Scientist: The target is a DUF2693 domain-containing protein from Dysgonomonas: MAQILAKKVQKISWTDTIRGMKAGQTLYCTLKERLSVASRLSDYKKRHPEVEFSDWREIEPDKYAITCKKNCNDE

The starting design is an antibody Fv: VH: EVQLVESGGGLVQPGRSLRLSCAASGFTIDDSYMHWARQVPGKGLEWVSGIYLDIDIKEYADSVKGRFAMSRDNAKNSLYLEMNSLRTEDTALYYCAKAEGDEYIINGFGMDVWGQGTTVTVSS VL: DIQMTQSPSSLSASVGDRVTITCRASQSVFKFLSWYQQKPGKAPKLLINSASKLESGVPPWFSGSGSGTDFTLTISSLQPEDFATYYCQQNLTPPFTFGQGTKVEIK

How does it sit, numbering its heavy chain (HC) and light chain (LC) each sequentially?

Colleague: The structures and binding outcomes here are all computed, not measured. The third HC loop runs along a target strand, with HC Y104, I106 and N107 hydrogen bonding to its backbone. HC I105 nestles against target T17, M21, Q25 and L27. The second HC loop meets target Y28 and K63, while LC F30, F32 and L92 gather around target G24.

Scientist: What do E to P at HC position 103 and F to Y at LC position 30 mean for engagement?

Colleague: Stronger predicted engagement, so this becomes the parent sequence. The proline gives up faint contacts with target K11 and I12, and the tyrosine still covers target A23 and G24. These contacts don't explain the gain, and neither change can be credited alone.

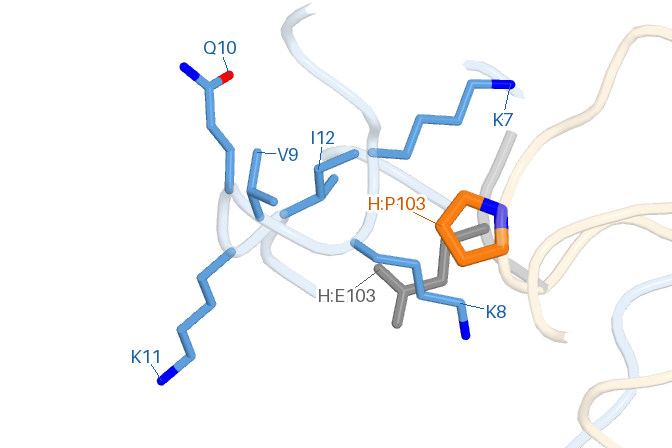
E to P at HC position 103, with the old side chain gray, the new one orange and target K7 through I12 blue. These views use one predicted model apiece and draw its polar contacts as dashes; the text follows the consensus of the predictions, so the two can differ.

Scientist: How would you describe the impact of D to Y at HC position 102 with I to N at HC position 105?

Colleague: Strongly negative in the prediction, with no reliable binding arrangement. HC D102 has no lasting contact, so the likelier cause is replacing the well-packed isoleucine with a polar amide.

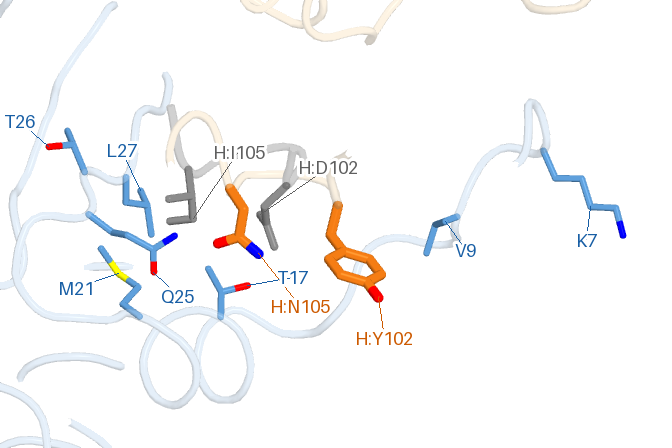
D to Y at HC position 102 and I to N at 105, with target T17, M21, Q25 and L27.

Scientist: Gain, loss or no change from G to Q at HC position 108 with Y to V at LC position 30?

Colleague: A large predicted loss. The valine leaves target A23 and G24 and only grazes K22, while the glutamine finds no steady partner. The antibody shifts, and HC N107 loses hydrogen bonds to target G24 and Q25. Either change could be responsible.

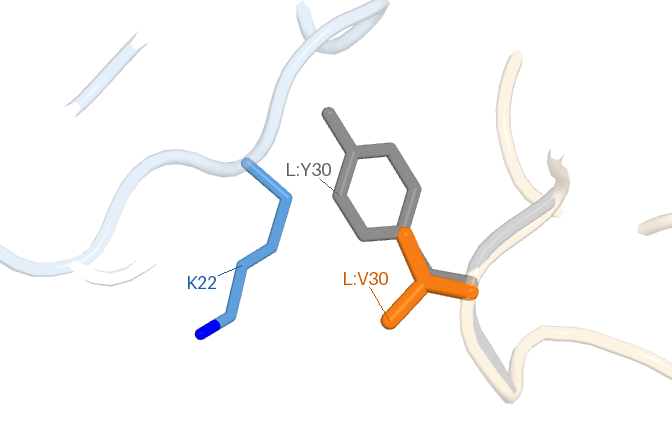
Y to V at LC position 30, with target K22.

Scientist: Does Y to L at HC position 104 retain, exceed or fall short of the parent sequence's binding?

Colleague: It is predicted to fall far short. Leucine still meets target W14 and adds T17, but the backbone hydrogen bond with target Y28 disappears. The aromatic ring may help hold the loop against the strand.

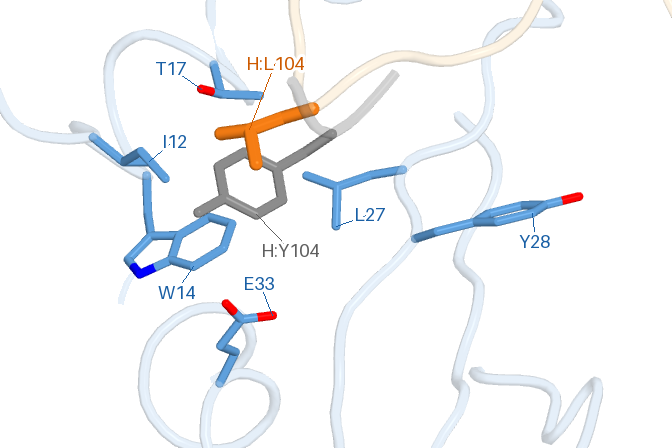
Y to L at HC position 104, with target W14, T17, Y28 and E33.

Scientist: Is Y to N at HC position 52 with I to Q at HC position 105 enhancing, neutral or detrimental?

Colleague: Severely detrimental to modelled binding, and the antibody can't be placed with confidence. Glutamine probably suits the hydrophobic target M21 and L27 poorly, though losing the tyrosine may also matter despite its lack of steady contact.

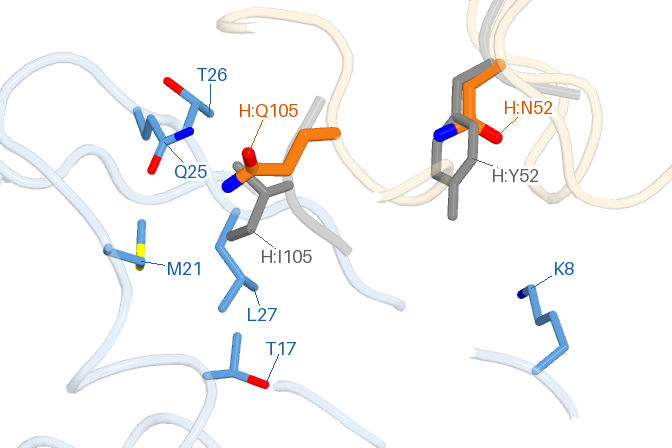
Y to N at HC position 52 and I to Q at 105, with target T17, M21, Q25 and L27.

Scientist: Is P to F at HC position 103 with K to R at LC position 31 an improvement or a regression?

Colleague: Neither; predicted binding is about on par, and the parent sequence stays. The phenylalanine only brushes target T17, and the arginine target K22 and E75. Both seem peripheral, although the antibody moves and HC I106 stops resting against target T26.

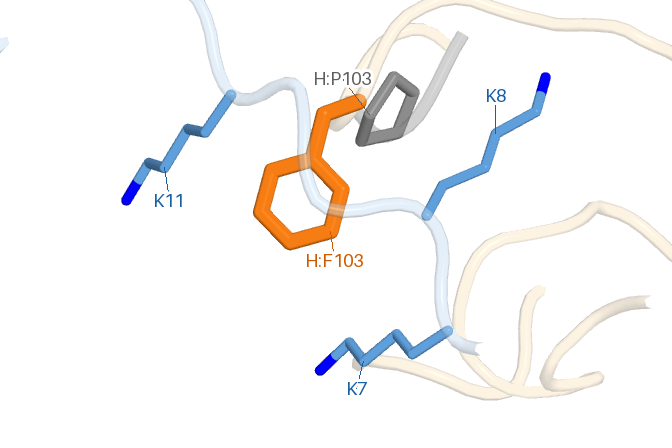
P to F at HC position 103, with target K7, K8 and K11.

Scientist: What do you predict for F to S at HC position 109?

Colleague: Weaker engagement is expected. A faint contact with target Q25 goes, the antibody shifts, and hydrogen bonds break between HC I106 and target T26 and between HC N107 and target G24. New LC contacts apparently don't compensate. The ring may brace the loop.

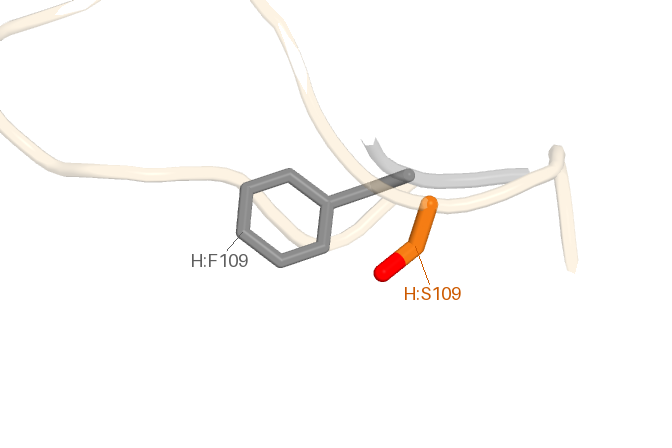
F to S at HC position 109, with no target residue near enough to draw.

Scientist: What is the impact of F to D at LC position 32?

Colleague: Negative, as modelled. The ring lies against target A23, G24 and Q25, whereas aspartate only skims that stretch. HC D56 also loses its backbone hydrogen bond to target K63. A charged group is probably costly to bury against alanine and glycine.

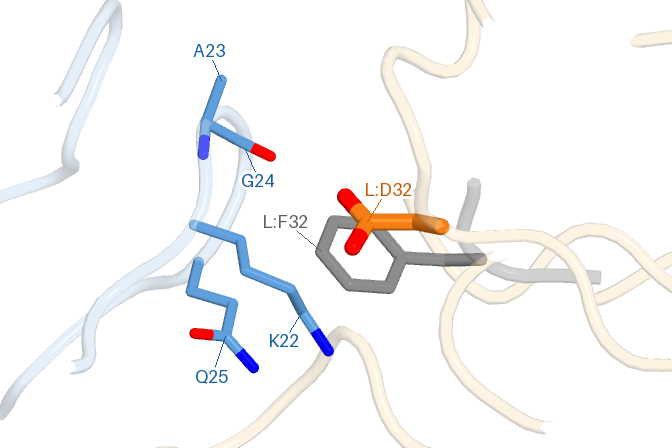
F to D at LC position 32, with target K22 through Q25.

Scientist: Gain, loss or no change from D to L at HC position 56 with I to T at HC position 105?

Colleague: A large computed loss, with no dependable pose. In the parent sequence, HC D56 bonds to target K63 through its backbone, which leucine could also do, so suspicion falls more on the threonine.

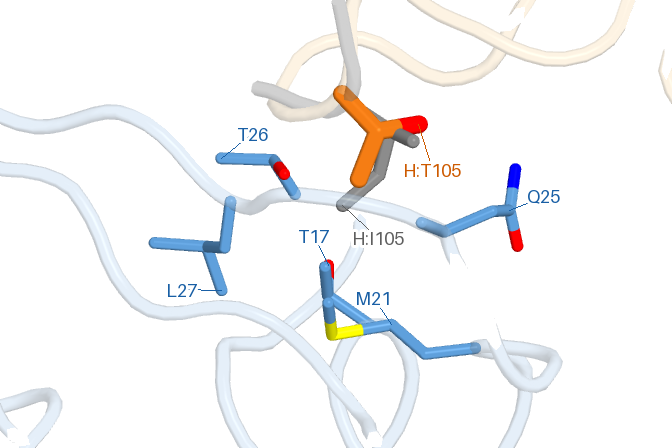
I to T at HC position 105, with target T17, M21, Q25 and L27.

Scientist: Does N to Y at HC position 107 with F to D at HC position 109 match, exceed or fall short of the parent sequence?

Colleague: Its predicted binding falls far short, and no convincing complex emerges. The variant removes both the amide that bonds to target G24 and T26 and the ring that may support the loop, so their effects can't be separated.

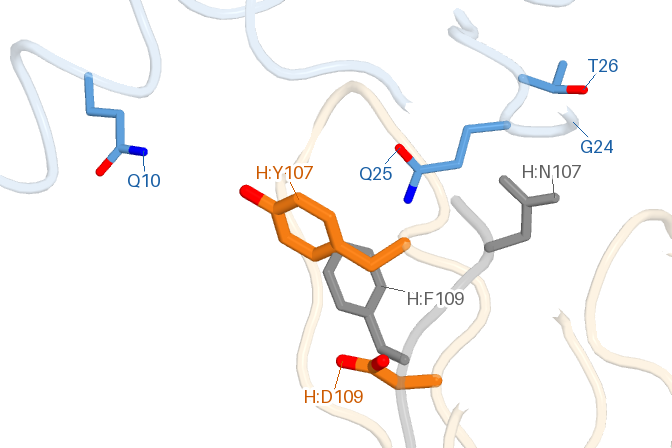
N to Y at HC position 107 and F to D at 109, with target G24, Q25 and T26.

Scientist: How would you classify I to T at HC position 105 alone?

Colleague: Severely detrimental in the prediction, again without a reliable pose, so this change is enough by itself. Threonine is branched like isoleucine but smaller and polar, suggesting that the patch around target M21 and L27 needs hydrophobic bulk.

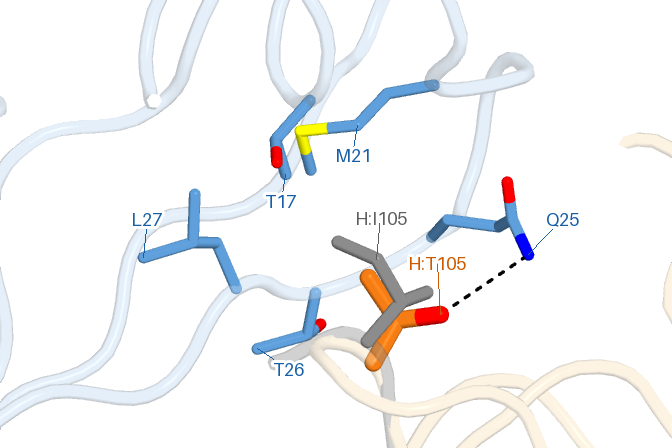
I to T at HC position 105, with target T17, M21 and Q25 through L27.

Scientist: Is G to S at HC position 101 with I to E at HC position 105 an improvement or a regression?

Colleague: A major predicted regression, leaving the antibody's placement uncertain. The glycine has no steady contact to lose, while a charge facing that hydrophobic patch is plausibly very unfavorable.

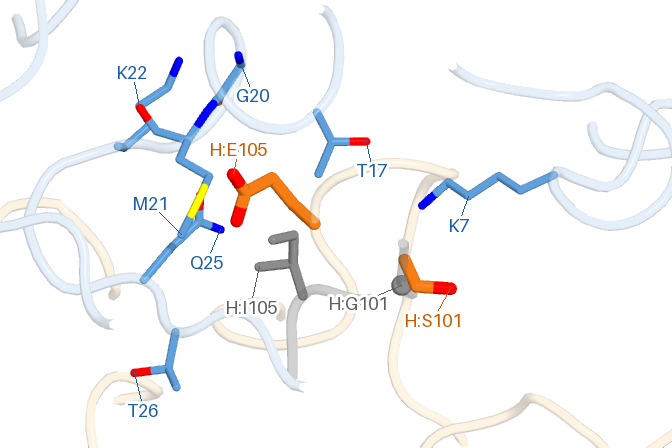
G to S at HC position 101 and I to E at 105, with target T17, M21 and Q25.

Scientist: What follows for engagement from N to E at HC position 107?

Colleague: Much weaker predicted engagement, with no trustworthy pose. Asparagine hydrogen bonds to the backbone of target G24 and T26. Glutamate's side chain is longer and cannot donate hydrogen bonds, so it probably can't reproduce that fit.

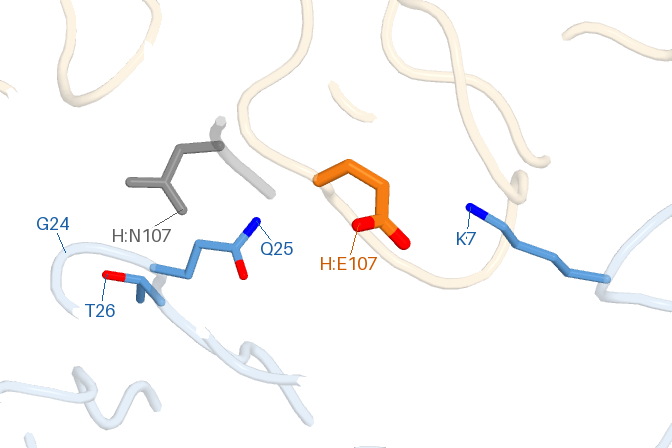
N to E at HC position 107, with target G24, Q25 and T26.

Scientist: How would you describe the impact of F to I at LC position 32?

Colleague: Strongly positive for predicted binding, and this becomes the parent sequence. Isoleucine keeps only the packing against target G24, and HC D56 loses its bond to target K63, so the contacts don't explain the gain. Given the aspartate result, a compact hydrophobic side chain may fit best.

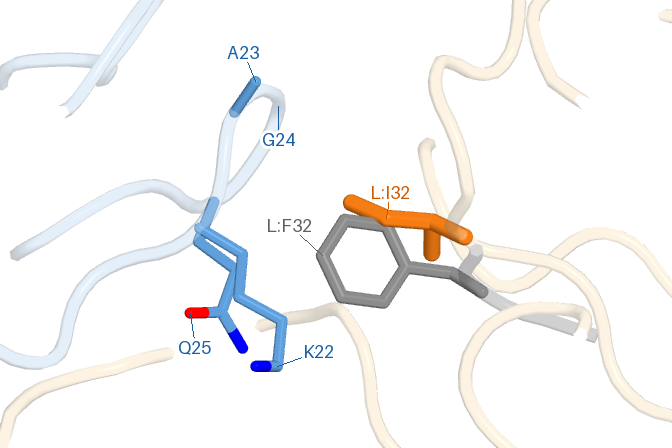
F to I at LC position 32, with target K22 through Q25.

Scientist: Gain, loss or no change from Y to L at HC position 52?

Colleague: A large predicted loss. The tyrosine has no steady contact and leucine merely grazes target Y28, yet the antibody repositions. Despite new contacts with target C29 and K63, HC I106 loses its hold on target T26, and HC D54 approaches the similarly negative target E33. The tyrosine may help orient the loops.

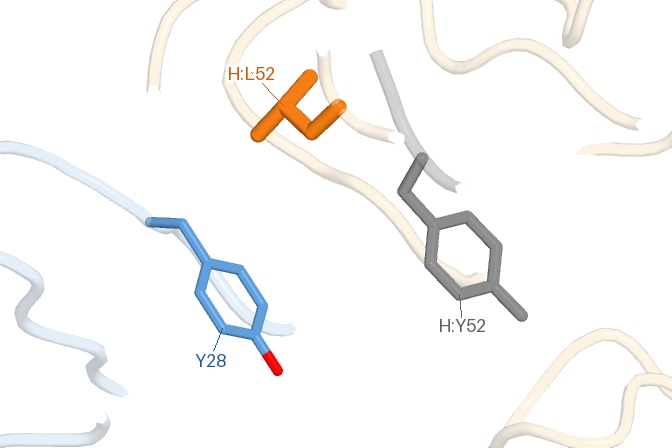
Y to L at HC position 52, with target Y28.

Scientist: Does D to K at HC position 54 with I to L at HC position 106 retain, exceed or fall short of the parent sequence's binding?

Colleague: It is predicted to exceed it, and both changes are kept. Leucine preserves the backbone bond with target T26 and the packing against T26 and Y28. The lysine brushes target Y28, and HC Y52 and Y104 now press against that ring, though HC I55 loses a backbone bond to target K63. Better enclosure of target Y28 may explain the gain, but neither change is isolated.

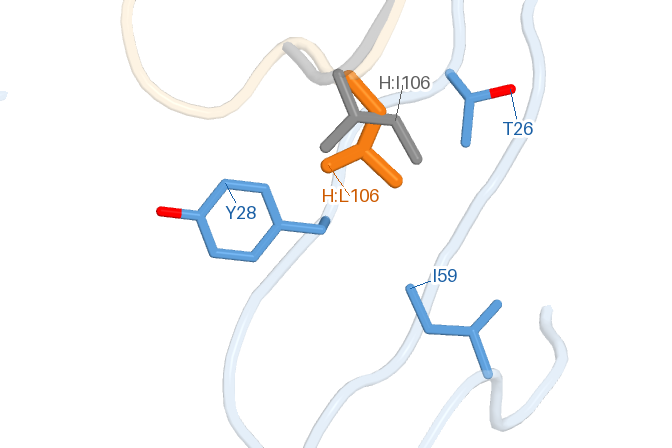
I to L at HC position 106, with target T26, Y28 and I59.

Scientist: Which design is best overall?

Colleague: That last variant, with far better predicted binding than the start. It carries HC K54, P103 and L106 with LC Y30 and I32: VH: EVQLVESGGGLVQPGRSLRLSCAASGFTIDDSYMHWARQVPGKGLEWVSGIYLKIDIKEYADSVKGRFAMSRDNAKNSLYLEMNSLRTEDTALYYCAKAEGDPYILNGFGMDVWGQGTTVTVSS VL: DIQMTQSPSSLSASVGDRVTITCRASQSVYKILSWYQQKPGKAPKLLINSASKLESGVPPWFSGSGSGTDFTLTISSLQPEDFATYYCQQNLTPPFTFGQGTKVEIK

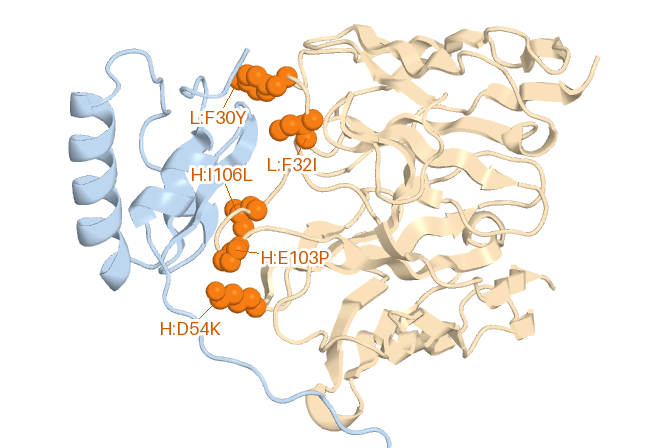
The final complex, with the target pale blue, the antibody pale orange and side chains that differ from the start as orange spheres.

Scientist: So what does this target want from a binder?

Colleague: The predictions favor a loop paired with the target backbone from G24 to Y28. That means tyrosine at HC 104 beside target W14 and E33, isoleucine at HC 105 against target M21 and L27, leucine or isoleucine at HC 106 over target T26 and Y28, and asparagine at HC 107 for hydrogen bonding. Around target G24, they favor isoleucine at LC 32 and, less certainly, an aromatic residue at LC 30.

They disfavor polar side chains at HC 105, acidic ones at HC 107 or LC 32, and removing the rings at HC 52 and 109, which seem to matter even when they make little contact.